# Nanobody variants against a FeoA-like domain

The starting design was a 123-residue nanobody (VHH) that had no reliably predicted position on its target, a ferrous iron transporter FeoA-like domain-containing protein from a Planctomycetaceae bacterium.

Target sequence: MPVSDQLKPEDNIMPAPLSTFRSGQVVCESLTGEGPEVVRLKRMGICSGRRIDVIQTGDPMILGVVGTRLGISRKLASRVLVSLAETTATDPPPQ

Starting nanobody: QVQLQESGGGLVQPGGSLRLSCAASGFTIRHNLMNWVRQAPGEGREWVSSIFGDEDITYYADSVKGRFTIARDNVKNTLYLLMDSLKSDDTAVYYCARVPYDGDNTPGNNDSWGQGTQVTVSS

Co-folded model of the target and the binder:
Amino acid sequence: MPVSDQLKPEDNIMPAPLSTFRSGQVVCESLTGEGPEVVRLKRMGICSGRRIDVIQTGDPMILGVVGTRLGISRKLASRVLVSLAETTATDPPPQ
Amino acid sequence: QVQLQESGGGLVQPGGSLRLSCAASGFTIRHNLMNWVRQAPGEGREWVSSIFGDEDITYYADSVKGRFTIARDNVKNTLYLLMDSLKSDDTAVYYCARVPYDGDNTPGNNDSWGQGTQVTVSS
Repeated sequence: MPVSDQLKPEDNIMPAPLSTFRSGQVVCESLTGEGPEVVRLKRMGICSGRRIDVIQTGDPMILGVVGTRLGISRKLASRVLVSLAETTATDPPPQ
Repeated sequence: QVQLQESGGGLVQPGGSLRLSCAASGFTIRHNLMNWVRQAPGEGREWVSSIFGDEDITYYADSVKGRFTIARDNVKNTLYLLMDSLKSDDTAVYYCARVPYDGDNTPGNNDSWGQGTQVTVSS
């Protein structure tokens, strides 16, 4: 049986809650919920398009955001929907 | 072995409603990230909605917010998508999918898909 490579990589990449990632680079697609927690996430620099490094899973999770390390609870991280910051050649490097 | 079977698609007029079902076997949907994804003719796959965790945290694409509702019945091990106020742009094959828990560090990729159910919205 061939592997699922007949599905394009983008077709296989679905957004998932930030809290489900153990390590690696992801991009914030959206935030779910409302009120003070969403405001707090945005104040931390977590917004659509933001690259987030998942440095350490756990509770709290340790993230890298805009050169700063942050600890957030796994419950709060579950409000952040992310996709992989994958190896596409079209991603511009941050400067 | 993991299996997913979608049903409930059909032909409906604009403004109409449908309920899609996805019967799951070989795993318990309660503990998994479950997705609805759709594919319109000639288009790539588009994420529609997700449900995650014991708290049933739900997520929606902007294109369907306020019109679609994802739900699950853990007793029947079945995922649902309630679609209201359907528009022609909603015409697609709808798939349910599971994000794999395979020991990889990248849970964002689905590893199991159903066969899909066709939804057609036309006057």

All structures and effects on binding described here came from computational prediction, and none was measured. Each mutant was compared with its parent, the best design up to that point. Numbering runs sequentially along each chain rather than by an antibody scheme, and residues belong to the nanobody unless marked as the target's.

## CDR2 and CDR1

The first mutant had isoleucine in place of Tyr59, a CDR2 residue whose partners were unknown because the parent's placement was uncertain. It underperformed in silico. The mutation removed an aromatic ring and a hydroxyl, but the mutant could not be placed reliably either, so no specific contact explained the loss.

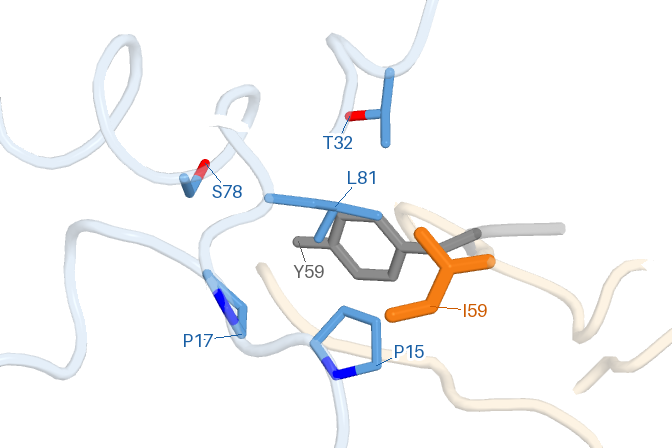
Isoleucine in place of Tyr59, with the old side chain gray, the new one orange, and target Pro15, Pro17, Thr32, Ser78 and Leu81 blue. In every panel, a dashed line is a polar contact in that particular model; the text follows the consensus of the predictions, so the two can differ.

Valine in place of Phe52 shrank another CDR2 aromatic with no assignable contacts. Predicted affinity fell. The binding mode stayed unresolved, leaving lost hydrophobic surface as only a possible reason.

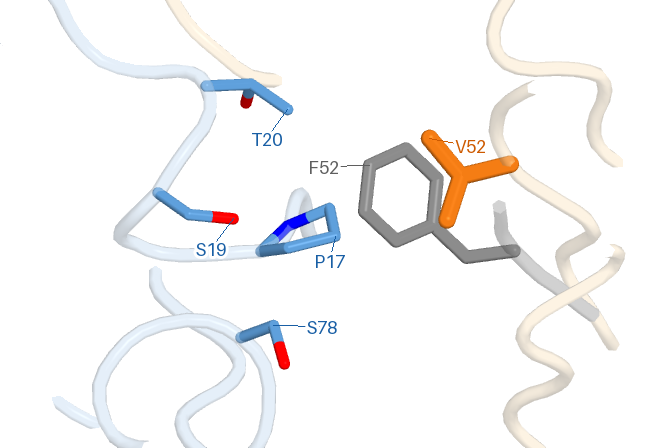
Valine in place of Phe52, with target Pro17, Ser19, Thr20 and Ser78.

In CDR1, glutamine in place of Leu33 put a polar amide at a hydrophobic position whose neighbours were also unknown. The predicted effect was negative. This suggested a preference for leucine's nonpolar side chain, though there was no dependable structure to show why.

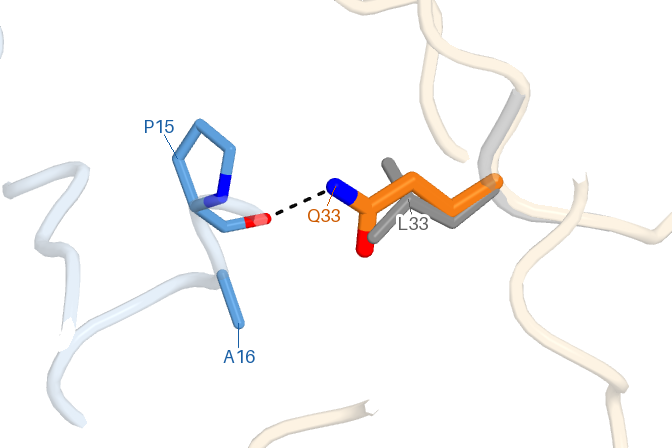
Glutamine in place of Leu33, with target Pro15 and Ala16 and the parent overlaid on the mutant's pose.

Glutamine in place of Leu33 was then paired with tyrosine in place of Ser50, again without known partners. The double mutant was a poorer predicted binder than the parent. Adding an aromatic ring in CDR2 neither made up for the glutamine nor settled the orientation.

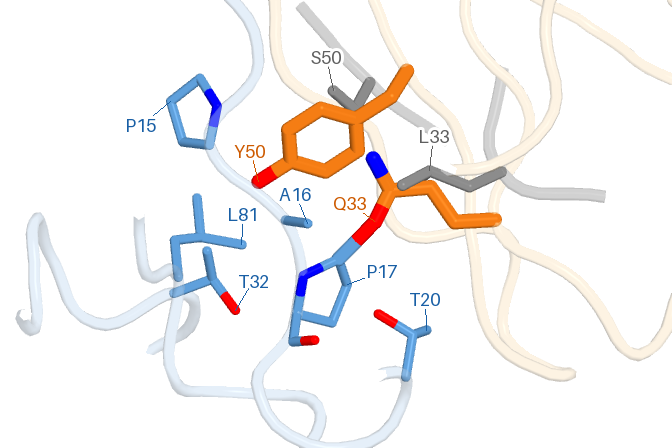
Glutamine in place of Leu33 and tyrosine in place of Ser50, with target Pro15, Ala16, Pro17, Thr20, Thr32 and Leu81.

## CDR3 and CDR2

Aspartate in place of Asn105 and isoleucine in place of Gly108 altered CDR3, whose contacts were still undefined. Predicted affinity dropped. No clear pose emerged, and either the added charge or the loss of glycine's flexibility could have been responsible.

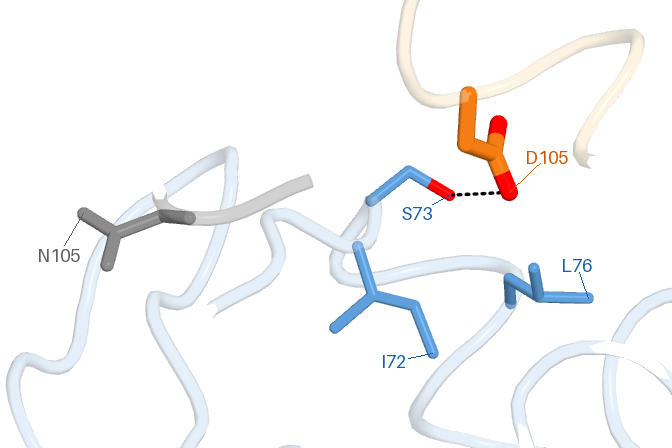
Aspartate in place of Asn105, with target Ile72, Ser73 and Leu76 and the parent overlaid on the mutant's pose.

Aspartate in place of Asn109, which had no established partner, added a negative charge with little change in shape. This mutant underperformed in silico. Its placement remained uncertain, but the result hinted that an acid suited the position poorly.

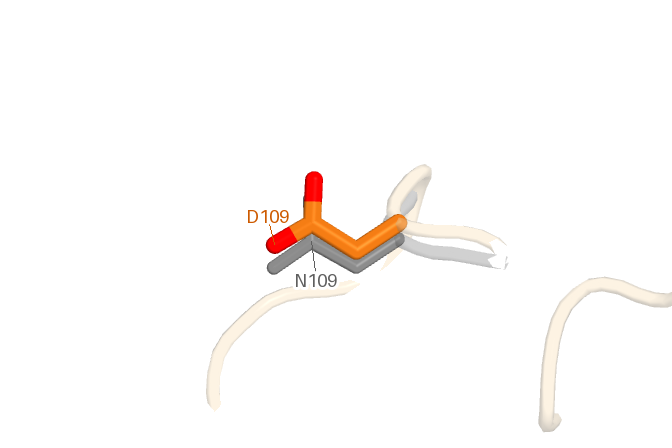
Aspartate in place of Asn109, with the parent overlaid on the mutant's pose and no target residue close enough to draw.

Isoleucine in place of Phe52 and leucine in place of Ile57 kept both CDR2 positions hydrophobic, and neither old residue had defined contacts. The predicted effect was negative. Side-chain shape may have mattered beyond hydrophobicity, although the complex was too uncertain to confirm this.

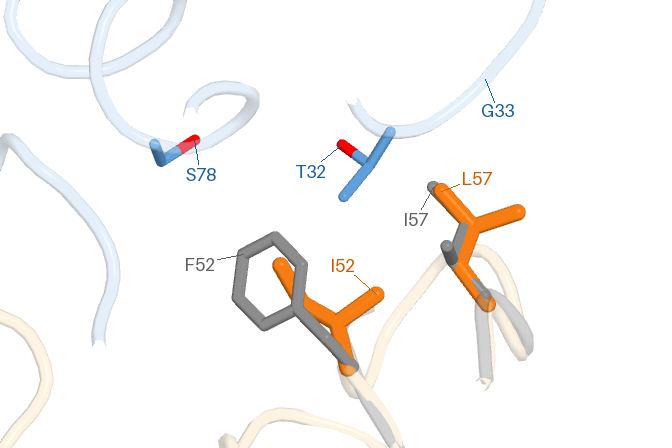
Isoleucine in place of Phe52 and leucine in place of Ile57, with target Thr32, Gly33 and Ser78 and the parent overlaid on the mutant's pose.

Another mutant combined serine in place of Ile57, tyrosine in place of Thr106 and tryptophan in place of Pro107, all with unknown partners. It was a poorer predicted binder. It too lacked a trustworthy pose, so the cause was unclear, and the starting design remained the parent.

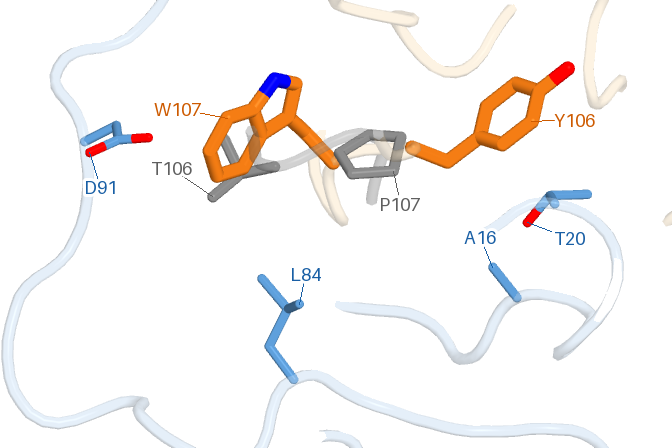
Tryptophan in place of Pro107 and tyrosine in place of Thr106, with target Ala16, Thr20, Leu84 and Asp91 and the parent overlaid on the mutant's pose.

Valine in place of Asn110 replaced a polar CDR3 residue, also without assignable contacts, with a small branched hydrophobe. Predicted affinity rose, and the mutant became the parent. The nanobody now took a defined position, with Val110 resting against target Met14. Valine probably suited the nonpolar methionine better than an amide, which needs hydrogen-bond partners when buried.

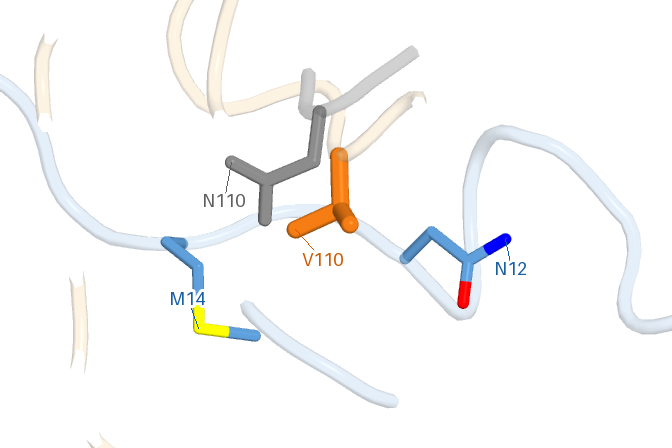
Valine in place of Asn110, with target Asn12 and Met14.

## The loops around target Asn12 to Phe21

Leucine in place of Asn35, glutamate in place of Gly103 and tyrosine in place of Val110 came together. Asn35 and Val110 had both lain against target Met14, while Gly103 had no consistent contact. Predicted affinity fell sharply, and the defined pose was lost. Crowding around the methionine was a plausible cause, but no single mutation could be blamed.

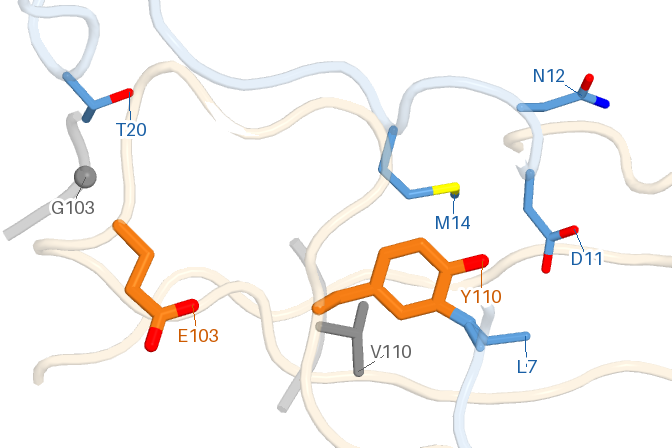
Tyrosine in place of Val110 and glutamate in place of Gly103, with target Leu7, Asp11, Asn12, Met14 and Thr20.

Glutamate in place of Asp54 and valine in place of Tyr101 changed residues that had no lasting contact with the target. The mutant outperformed its parent in silico by a wide margin, and both mutations were carried forward. Glu54 still found no steady partner, and Val101 only grazed target Thr20, which hardly explained so large a gain. Removing the bulky tyrosine may have let CDR3 sit better, but the mutations were not tested separately.

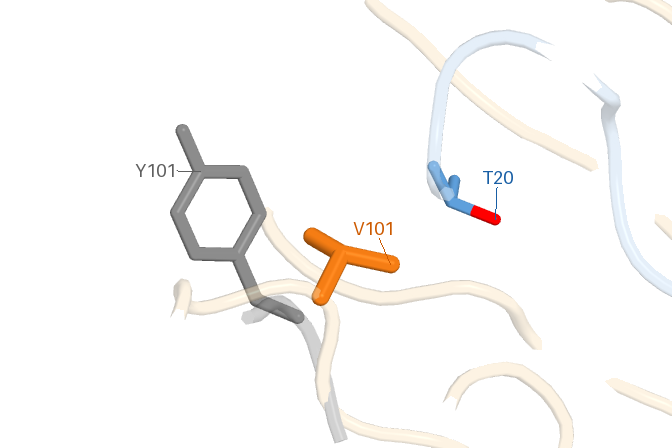
Valine in place of Tyr101, with target Thr20.

Aspartate in place of Glu54, a reversion, was combined with tyrosine in place of Pro107 and arginine in place of Asn109. Glu54 had no regular partner, Pro107 leaned on target Phe21, and Asn109 brushed target Asn12 and Ile13. The predicted effect was positive, making this the new parent. Tyr107 reached target Leu84 as well as Phe21, Arg109 lay against target Ile13, and framework Arg45 gained contact with target Asp11, while Asp54 stayed unengaged. The longer CDR3 side chains may have covered more nonpolar surface, though each mutation's share was unknown.

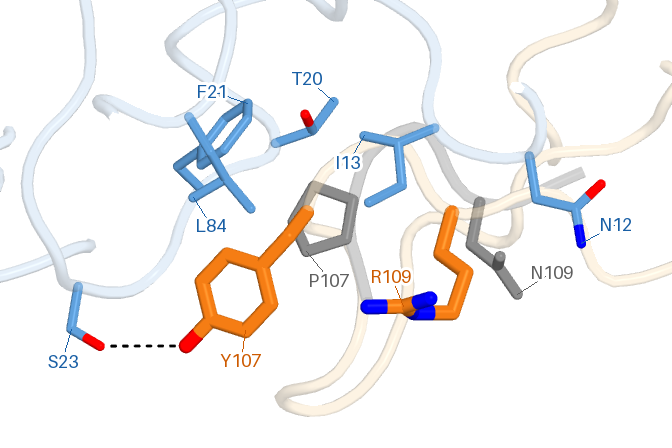
Tyrosine in place of Pro107 and arginine in place of Asn109, with target Asn12, Ile13, Thr20, Phe21, Ser23 and Leu84.

## CDR1, CDR2 and the contact at target Ile13

Aspartate in place of His31 put an acid at a CDR1 position with no persistent target contact. Predicted affinity was essentially unchanged, and the parent was kept. Asp31 also made no steady contact, probably because the position lay outside the interface.

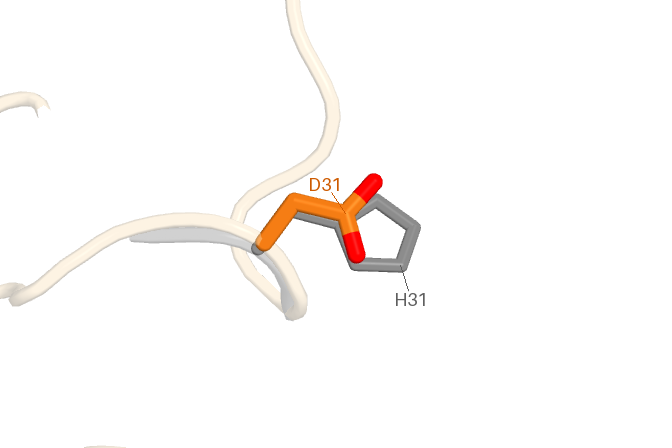
Aspartate in place of His31, with no target residue close enough to draw.

The next mutant carried tyrosine in place of Thr58, whose backbone hydrogen-bonded to target Thr32, and histidine in place of Arg109, which touched target Ile13. It was a much poorer predicted binder. Both contacts survived, but neighbouring Ile57 lost its contact with target Arg79. Tyrosine may have shifted CDR2, or histidine may have been a poor substitute for arginine's reach and charge.

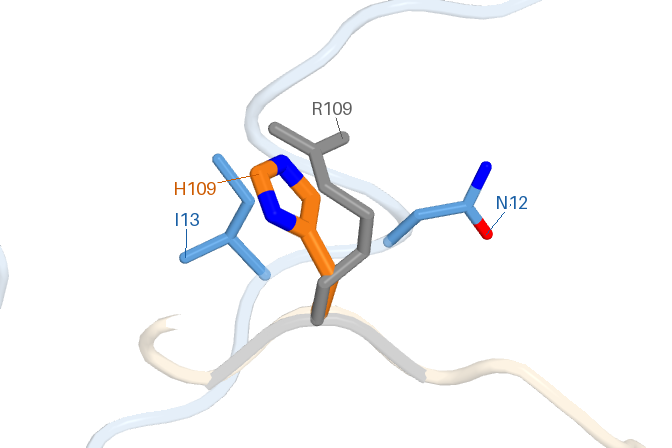
Histidine in place of Arg109, with target Asn12 and Ile13.

Phenylalanine in place of Leu33 and methionine in place of Asn35 enlarged two CDR1 side chains. Leu33 had sat against target Ala16 and Pro17, and Asn35 had just reached target Met14. The predicted effect was strongly negative. Phe33 added target Pro15, and Met35 and Trp113 pressed against target Met14, but Trp47 lost that methionine and Arg45 lost target Asp11. The extra bulk seemed to have displaced framework contacts worth more than those it created.

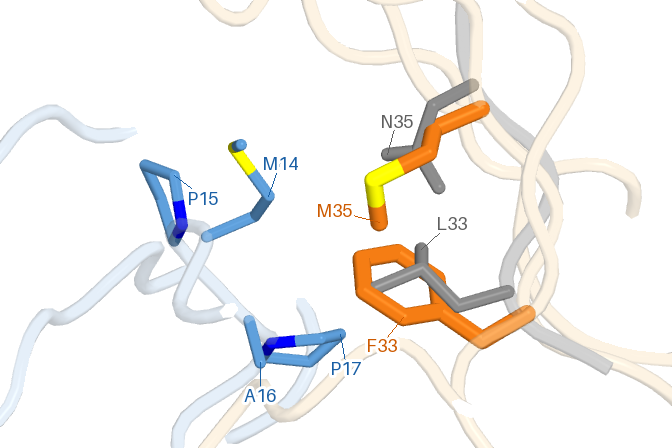
Phenylalanine in place of Leu33 and methionine in place of Asn35, with target Met14, Pro15, Ala16 and Pro17.

Glycine in place of Ile57 removed a side chain that had rested on target Arg79. Predicted affinity fell steeply. Gly57 had no stable contact, and the losses spread: Phe52 left target Pro17, Arg45 left target Asp11, and the backbone hydrogen bond from Thr58 to target Thr32 disappeared. Isoleucine probably both covered the aliphatic part of the target arginine and braced CDR2.

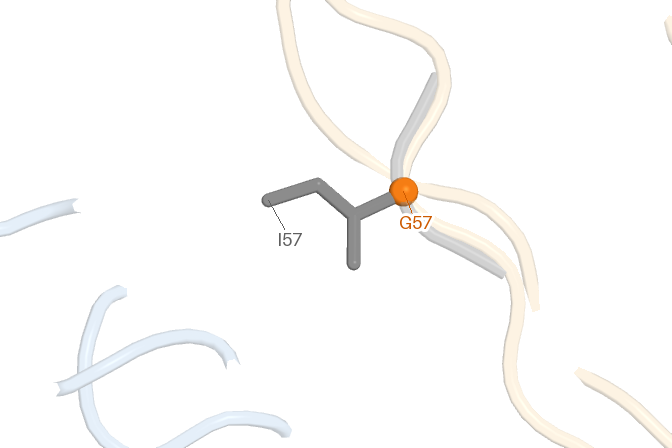
Glycine in place of Ile57, with the parent overlaid on the mutant's pose and no target residue close enough to draw.

## CDR3 at target Phe21 and Leu84

Proline in place of Tyr107 restored the starting residue where tyrosine had touched target Phe21 and Leu84. The predicted effect was neutral, and the parent kept its tyrosine. Proline retained only the Phe21 contact, so reaching target Leu84 appeared dispensable. The earlier triple mutant's gain therefore more likely came from Arg109 or the return to Asp54, of which only Arg109 steadily touched the target.

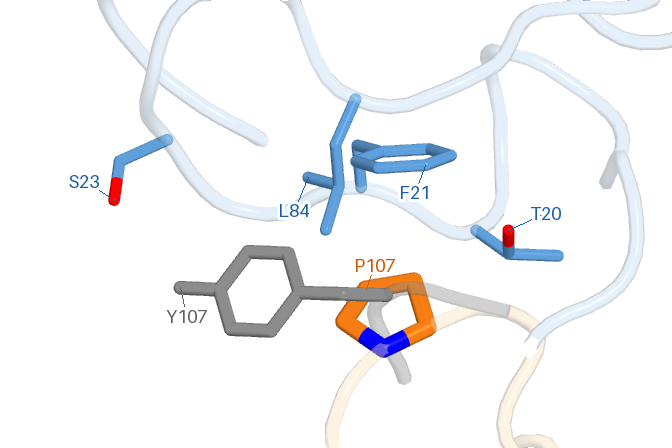
Proline in place of Tyr107, with target Thr20, Phe21, Ser23 and Leu84.

Proline in place of Thr106, asparagine in place of Tyr107 and alanine in place of Gly108 rewrote a stretch of CDR3. Thr106 had skimmed target Thr20 and Phe21, Tyr107 had covered target Phe21 and Leu84, and Gly108 had shared a main-chain hydrogen bond with target Met14. The mutant underperformed in silico. Ala108 kept that bond and met target Phe21, which Pro106 touched lightly, but Asn107 held only target Leu84, and Arg45 lost target Asp11. A stiffer loop or a polar residue at position 107 may have fitted this surface less well.

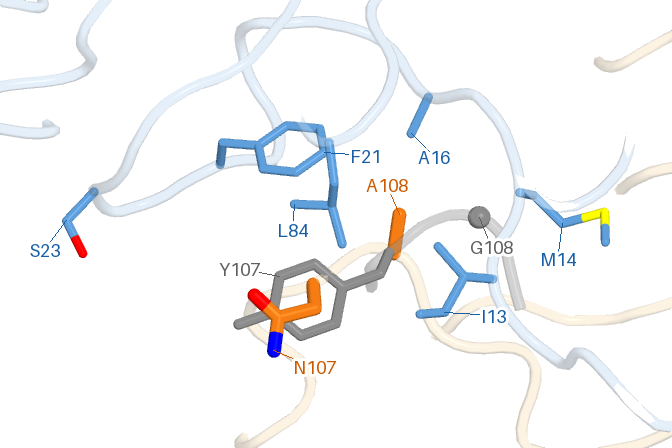
Alanine in place of Gly108 and asparagine in place of Tyr107, with target Ile13, Met14, Ala16, Phe21, Ser23 and Leu84.

## The whole interface

The best design had valine in place of Tyr101, tyrosine in place of Pro107, arginine in place of Asn109 and valine in place of Asn110. It was a far better predicted binder than the start, with a confidently modelled interface.

Final nanobody: QVQLQESGGGLVQPGGSLRLSCAASGFTIRHNLMNWVRQAPGEGREWVSSIFGDEDITYYADSVKGRFTIARDNVKNTLYLLMDSLKSDDTAVYYCARVPVDGDNTYGRVDSWGQGTQVTVSS

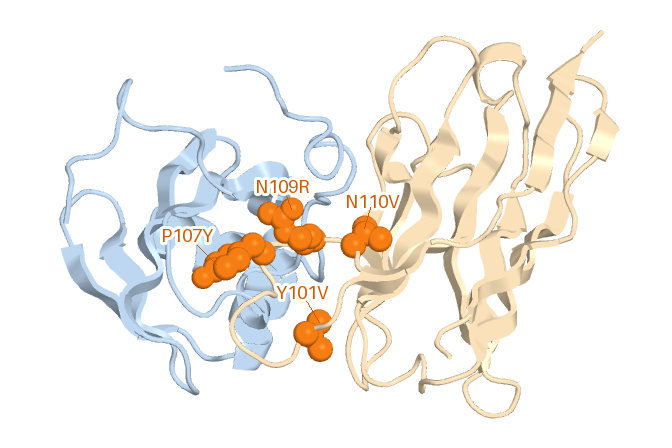
The final complex, with the target pale blue, the nanobody pale orange and the side chains that differ from the start as orange spheres.

The predictions favored a binder that gripped the target loop from Asp11 to Pro17 with both CDRs and framework. Val37 and Trp47 met target Met14, Arg45 held target Asp11, and Trp113 hydrogen-bonded to target Asn12. Gly108 and Val110 paired their backbones with target Met14 and Asn12 respectively, and Val110 now also lay against that asparagine. Compact valine at 110 was the only mutation shown to help on its own. Valine at 101, against target Thr20, and arginine at 109, along target Ile13, were favored in combination with other mutations, while either tyrosine or proline at 107 served against target Phe21.

In the other loops, the predictions favored leucine at 33 and aromatics at 52 and 59 around target Pro17, with Tyr59 also hydrogen-bonding to the backbone of target Ser78. They also favored isoleucine at 57 against target Arg79, flanked by the Thr58 backbone bond to target Thr32 and a salt bridge from Glu55 to target Lys75. They argued against trimming 52, 57 or 59, making 33 polar or making 109 acidic, and, on the evidence of combined mutants, against adding bulk around target Met14.